# Variants of a minibinder against a bacterial anti-sigma factor antagonist

The target is a bacterial anti-sigma factor antagonist.

Target sequence: MKESKAMEITMTRENERVHIKIMGDIDETGAEDLKRCFLGLDTIAIKEAVLDFKMVHYIGSAGIGKLLLLYKDLAIHGGKITIEHVSKQVYDMLKVVKLDSIFNIKQA

Starting binder sequence: MTAEERRLERQLAIAAGYFRDVVGGDLAEFRRVMREVRRLRRAGRSTAEQIAVLQIAIHAYLRENIADRRLGRPRRNR

Predicted structure:
């Protein structure tokens, strides 16, 4: 019986702000799920994407890459990314190439 | 080889992966930057310096692509 939960994404949009709650670790499969989710966003109309990482304890390089792609798509139209509840482990991965200058990161 | 050096080598691989995803289909840009990283490595330059090359490349690629899209230009990797 599978006890591990697949990564799940819920999104709630209020005007020009979208809240994205990610439940589970972002491995290779999770990164592809993120890509699909992000491709569905109306990035022209969104000024801020707030990603809730409270239940994210691991993110691989592919997942970070997908965040950078979302950043690129939002920034073209002036949008920004905030990542909340970031664990120390995840924060350290984001700092590898100073992504804290790209994302507004709020540690847990 | 120290524990710190092993950590930096893992970070280098991570940074290369980030850049690979950032450039997407722009393989020429990826290859150009990776040639510079390999050149530094063969010259004995530190892993931190190699990571810095990737850091600069990621930030520059993003900045250039955002500016191009705001001006209506095609992406570099067309």
């Amino acid at each position: 019986m599978k006890e591990s939960k697949a990564m799940e994404i819920t999104m709630t949009r209020e005007n020009e702000r979208v809240h994205i709650k990610i439940m589970g670790d972002i491995d290779e499969t999770g990164a592809e799920d993120l890509k699909r989710c992000f491709l569905g966003l109306d990035t022209i109309a969104i000024k801020e994407a707030v990603l809730d990482f409270k239940m994210v304890h691991y993110i691989g390089s592919a997942g970070i890459g997908k965040l950078l792609l979302l950043y690129k798509d939002l920034a073209i139209h002036g949008g920004k990314i905030t990542i909340e509840h970031v664990s120390k482990q995840v924060y350290d991965m984001l700092k590898v190439v100073k992504l804290d200058s790209i994302f507004n990161i709020k540690q847990a | 080889m120290t524990a710190e050096e092993r950590r930096l080598e893992r970070q280098l691989a991570i940074a290369a992966g980030y850049f690979r995803d950032v450039v997407g289909g722009d393989l020429a840009e990826f290859r150009r930057v990776m040639r510079e990283v390999r050149r530094l490595r063969r010259a004995g330059r530190s892993t931190a310096e190699q990571i810095a090359v990737l850091q600069i490349a990621i930030h520059a690629y993003l900045r250039e692509n955002i500016a191009d899209r705001r001006l209506g230009r095609p992406r570099r990797n067309r």

All structures and binding effects described here are computed predictions, not measurements.

## Trial 1: Q55H+R69M

The Q55H+R69M variant's affinity is estimated to be far below that of the starting design, which remains the incumbent. Both positions lie on binder helix 3, where Q55 rests against target V97 and K98, and R69 against target I76. The variant cannot be placed reliably on the target, so its contacts are unknown, and neither change can be singled out.

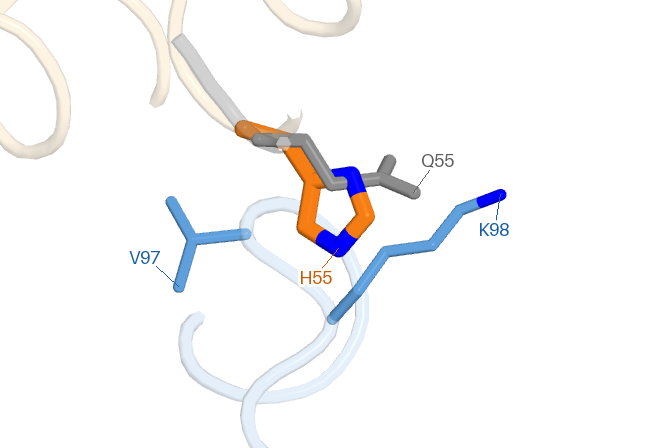
Q55H beside target V97 and K98, with the old side chain gray, the new one orange and target residues blue. Here and below, any dashes link polar atoms that lie close in one sampled model; the text counts only contacts that most of the models share.

## Trial 2: H59M+Y61F

With H59M+Y61F, the binder's predicted affinity falls. On helix 3, H59 hydrogen-bonds to the backbone of target V97 and touches target I102, while binder Y61 has no persistent partner. Methionine cannot replace that bond, a plausible cost, although the variant's binding mode is uncertain and Y61F may contribute.

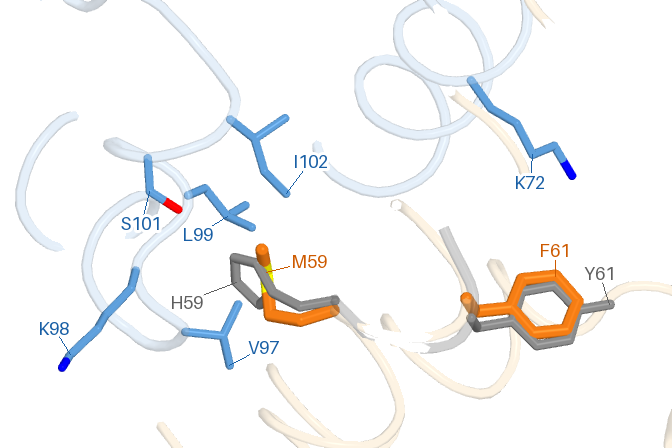
H59M+Y61F laid onto the incumbent's pose, with target K72, V97, K98 and I102.

## Trial 3: Q55Y+R75Q

The Q55Y+R75Q complex is modelled as much weaker than the incumbent's. Binder R75 sits in a loop without a steady target contact, whereas Q55 lies against target V97 and K98. An aromatic ring may fit poorly there, but with two changes and no dependable structure, that is only an inference.

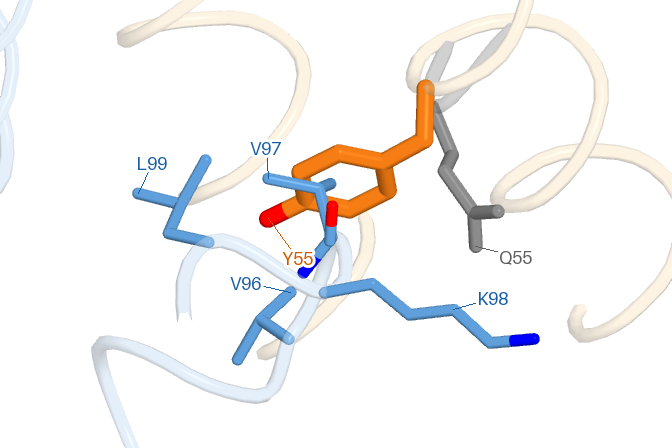
Q55Y laid onto the incumbent's pose, with target V96, V97, K98 and L99.

## Trial 4: H59M+R70K

With H59M+R70K, the binder is expected to bind far less tightly. Both original residues hydrogen-bond to target backbone, H59 at V97 and R70 at A75, and R70 also leans on target I76. Disturbing both sites may loosen helix 3, though the variant's placement is too uncertain to show it.

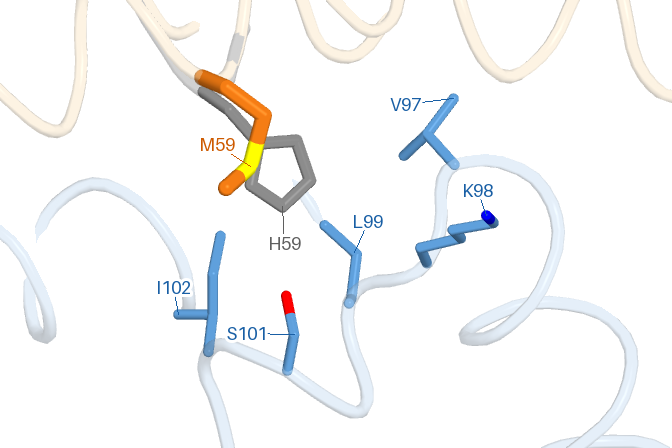
H59M laid onto the incumbent's pose, with target V97, K98 and I102.

## Trial 5: R69Y

For R69Y, predicted binding goes down. The binder's arginine lies against target I76, and tyrosine replaces its flexible, charged chain with a rigid, neutral ring. Either shape or charge could matter; no reliable model of the complex emerges to distinguish them.

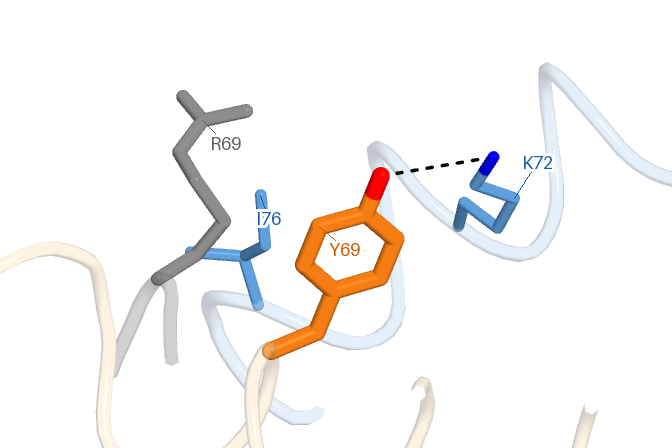
R69Y beside target K72 and I76.

## Trial 6: D21E

The D21E variant's affinity is estimated to be far higher than the incumbent's. On binder helix 1, aspartate contacts only target G65, while glutamate reaches target S61 and A62 as well. Binder I66 also picks up target K72.

The charge is unchanged, so the likely advantage is reach: an extra methylene lets the side chain lie along a target helix whose small residues leave room for it. D21E is carried forward.

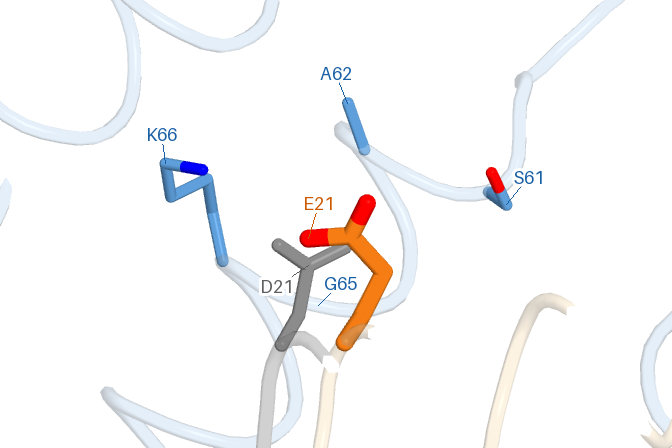
D21E beside target S61, A62, G65 and K66.

## Trial 7: A15L

With A15L, computed affinity falls sharply. This helix 1 alanine only grazes target V96 and V97, which might suggest space to fill, yet the leucine variant has no well-defined position on the target. The gap is probably too narrow for a larger, branched side chain.

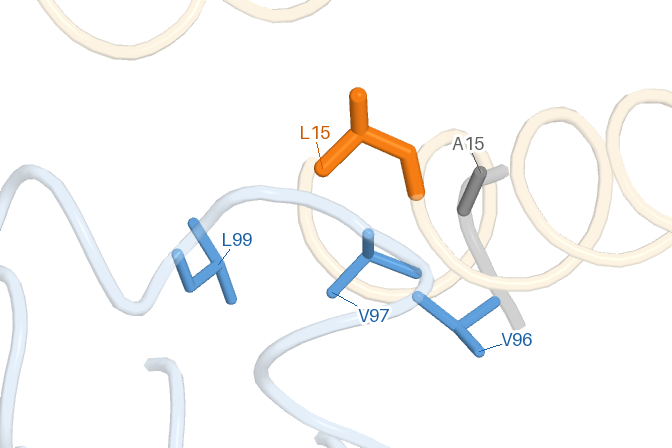
A15L beside target V96, V97 and L99.

## Trial 8: Q55W+R69M

The Q55W+R69M complex is predicted to hold together far less tightly than the incumbent's. Tryptophan puts a bulky ring where glutamine meets target V97 and K98, and methionine removes a positive charge near target I76. The new contacts cannot be trusted. Every ring tried at binder position 55 so far accompanies a large loss, but always alongside another change.

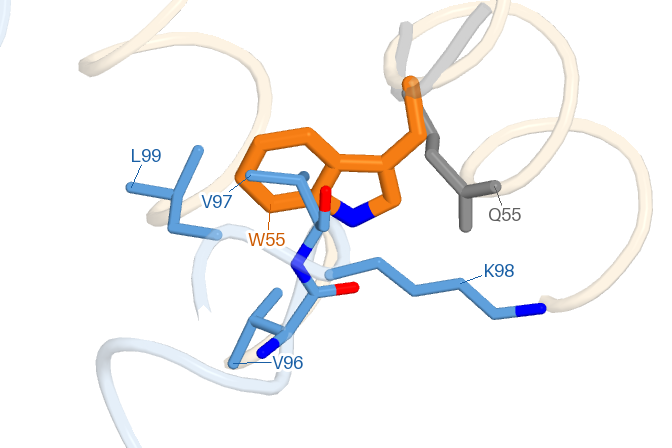
Q55W laid onto the incumbent's pose, with target V96, V97, K98 and L99.

## Trial 9: E21G

With E21G, the binder is expected to bind much less tightly. Glycine gives up the glutamate's packing against target S61, A62 and G65 and merely brushes target G65 and L69. Binder V22 gains target L68, evidently too little to compensate. This supports a need for reach at position 21, although glycine may also destabilize helix 1.

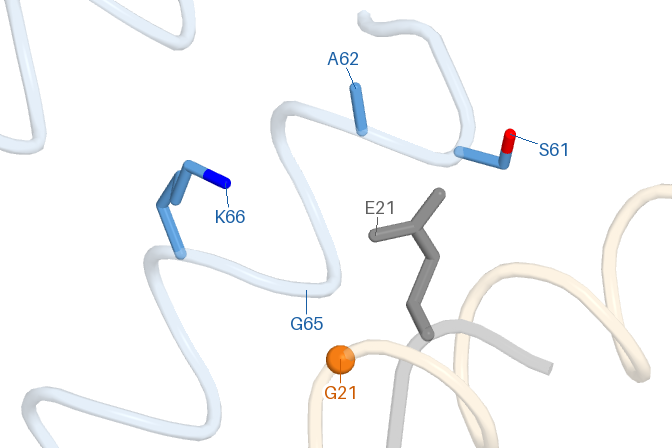
E21G beside target S61, A62, G65 and K66.

## Trial 10: H59L+N65S

For H59L+N65S, modelled binding goes down steeply. In the incumbent, H59 hydrogen-bonds to the backbone of target V97 and K98 and sits against target K98 and I102. Leucine cannot make those bonds and only skims the area. Binder Y18 also loses target L99, while Q55 gains a hydrogen bond to the backbone of target V96.

Binder position 65 hardly reaches target K72 as either residue. Suspicion therefore falls on losing the histidine, as in both H59M variants, though no trial isolates it.

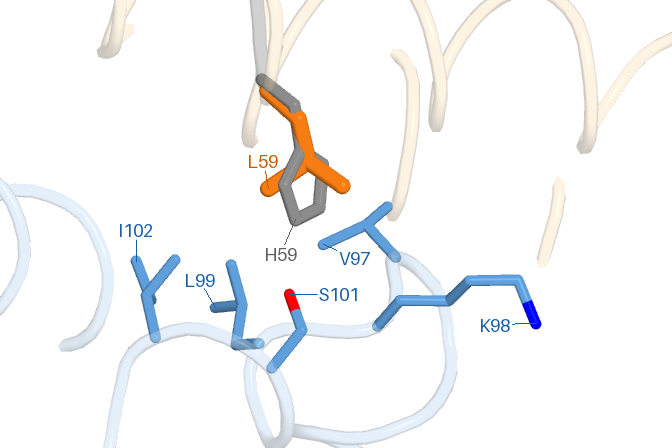
H59L beside target V97, K98, S101 and I102.

## Trial 11: I14L+N65D

The I14L+N65D variant's affinity is estimated to exceed the incumbent's. On helix 3, aspartate turns a glancing contact with target K72 into close packing and a salt bridge. On helix 1, leucine touches target V96 less than isoleucine does. The charge pair is an appealing explanation, but the two changes are not separated here. Both are carried forward.

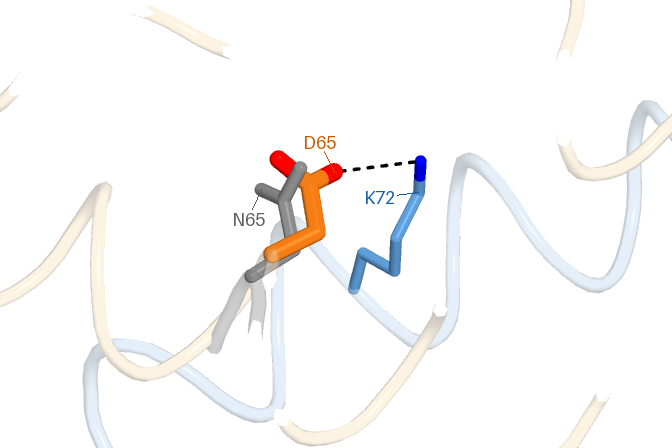
N65D beside target K72.

## Trial 12: R75I

With R75I, predicted affinity stays about where it was. The binder's loop arginine now sits near target K72, another positive charge, and isoleucine removes that pairing without making a lasting contact of its own. Any repulsion is presumably weak, perhaps because the loop can move away. The incumbent keeps R75.

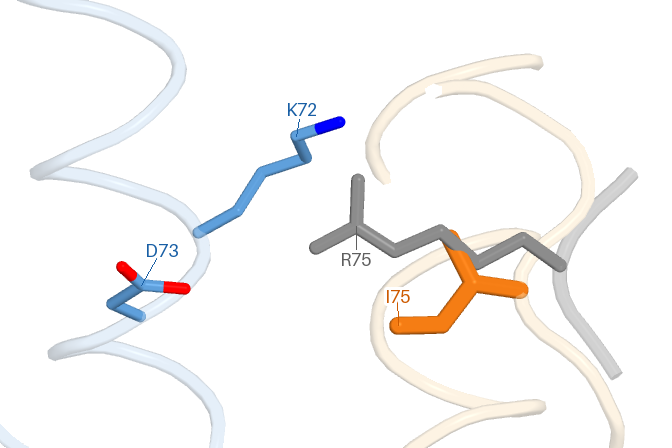
R75I with target K72 and D73.

## Trial 13: Y18V

The Y18V complex is modelled as tighter than the incumbent's. On helix 1, valine keeps the tyrosine's contacts with target S61, I64 and V97 but gives up its hydrogen bond to the backbone of target M93. Binder L14, one turn away, now settles against target S61, M93 and V96, while E21 loses target S61.

The smaller side chain seems to let its neighbour close onto this largely hydrophobic patch, outweighing the lost bond. Y18V is carried forward.

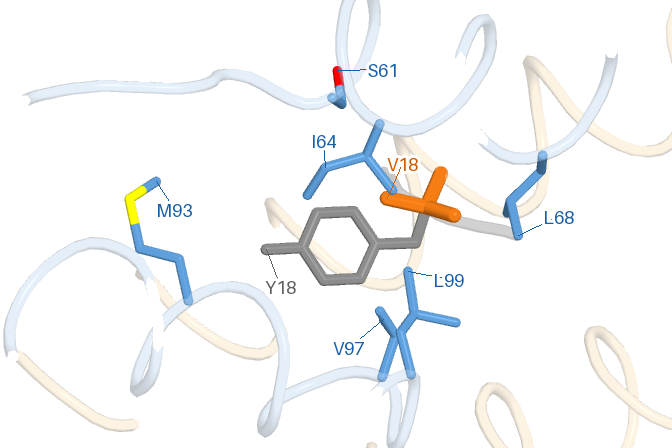
Y18V beside target S61, I64, M93 and V97.

## Trial 14: R70V

With R70V, the binder is expected to bind about as tightly. Arginine hydrogen-bonds to the backbone of target A75 and I76; valine loses those bonds but still rests on I76. The bonds appear to add little, possibly because water can satisfy the same backbone groups. R70 stays.

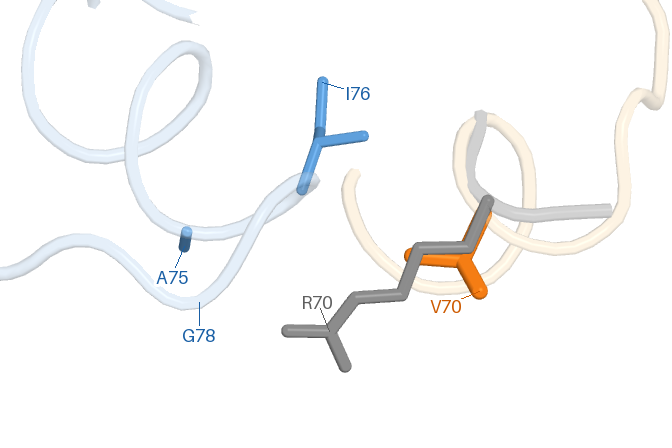
R70V beside target A75, I76 and G78.

## Trial 15: Q11E+L14F

For Q11E+L14F, computed binding essentially stays put. Binder position 11 touches target V96 with either side chain. Phenylalanine retains the leucine's contacts with target S61, M93 and V96 and spreads onto G60, I64 and V97. The contacts do not explain why this broader footprint brings no gain, and the two changes could offset each other. Neither is kept.

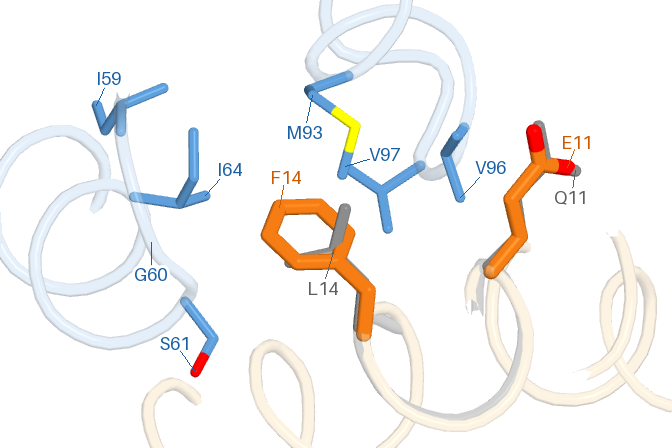
Q11E+L14F beside target G60, S61, I64, M93, V96 and V97.

## Trial 16: A48K+D65S

The A48K+D65S variant's affinity is estimated to be close to the incumbent's. Position 48 on helix 3 has no stable target contact before or after. Serine gives up the salt bridge to target K72, and binder R69 loses its own to target D73, while binder L14 and V22 gain target I64 and L68, respectively.

Either the new packing compensates or these bridges are worth little, which cautions against crediting N65D alone in trial 11. The incumbent stands.

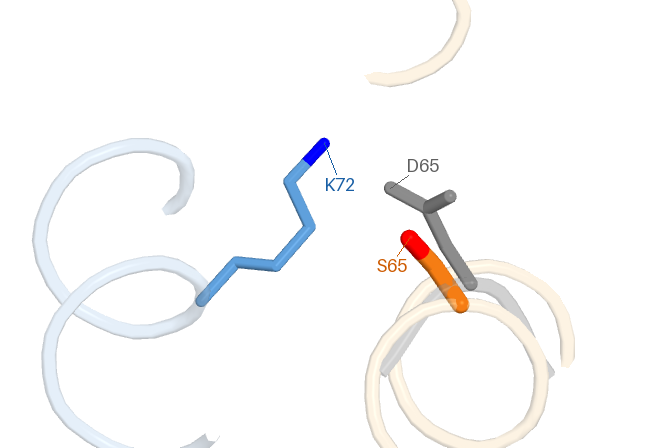
D65S beside target K72.

## Trial 17: R70M

With R70M, the binder's predicted affinity is roughly unchanged. Like valine, methionine keeps the contact with target I76 and forgoes the arginine's bonds to the target backbone. Together the two variants suggest that a nonpolar surface against I76 is sufficient here. R70 again stays.

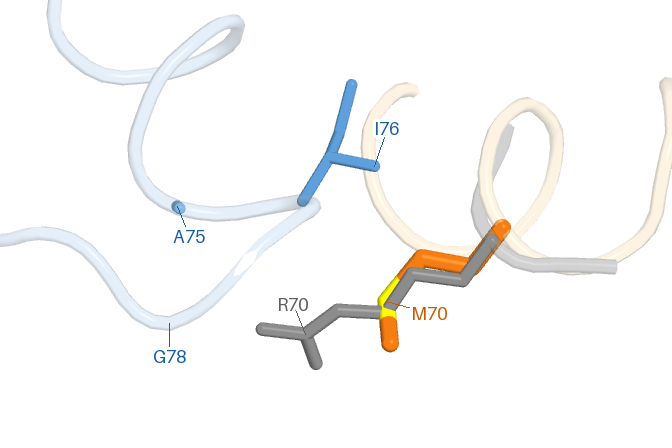
R70M beside target A75, I76 and G78.

## Trial 18: Q55E

The Q55E complex is modelled as about as tight as the incumbent's. Glutamate has nearly the shape of glutamine and remains against target V97 and K98, trading a hydrogen bond to the backbone of target V96 for a salt bridge with K98. Binder V18 meanwhile loses target V97. Gains and losses appear to cancel, and Q55 is retained.

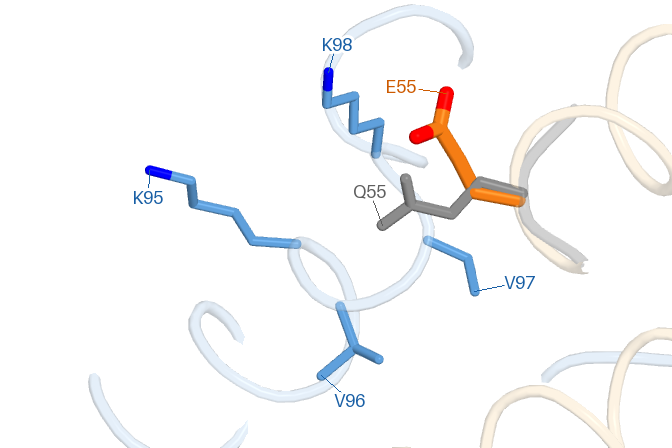
Q55E beside target K95, V96, V97 and K98.

## The final design: I14L+Y18V+D21E+N65D

The best design of the series is the incumbent from trial 13, predicted to bind far more tightly than the starting design, with a confidently modelled interface.

Final binder sequence: MTAEERRLERQLALAAGVFREVVGGDLAEFRRVMREVRRLRRAGRSTAEQIAVLQIAIHAYLREDIADRRLGRPRRNR

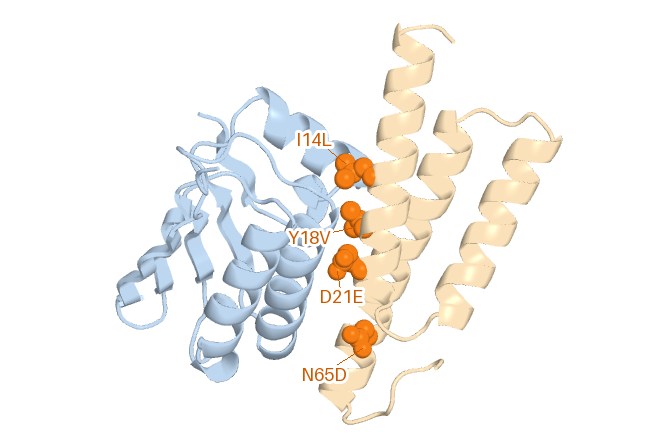
The whole final complex, with the target pale blue, the binder pale orange and the side chains of I14L+Y18V+D21E+N65D as orange spheres.

## What this target wants from a binder

On binder helix 1, the predictions favor side chains sized to the surface. Position 21 does best with glutamate, which in the final model lies over target A62 and G65 and forms a salt bridge with target K66; aspartate and glycine fare far worse. A compact valine at 18, with leucine at 14, covers target S61, I64, M93, V96 and V97. Position 15 is best left small.

On helix 3, they favor histidine at 59, bonded to the backbone of target V97, and glutamine or glutamate at 55 against target V97 and K98. Binder I58, L62 and I66 supply nonpolar contacts, though none is varied here. Arginine at 69, which pairs with target D73, is preferred to tyrosine. Aspartate at 65 complements target K72 but may be dispensable, while position 70 accepts arginine, valine or methionine against target I76.

The predictions argue against shortening residue 21, crowding position 15 or placing tyrosine at 18 or 69. On the weaker evidence of paired changes, they also disfavor rings at 55 and nonpolar replacements for H59. Extra contacts or a new salt bridge do not by themselves ensure tighter predicted binding.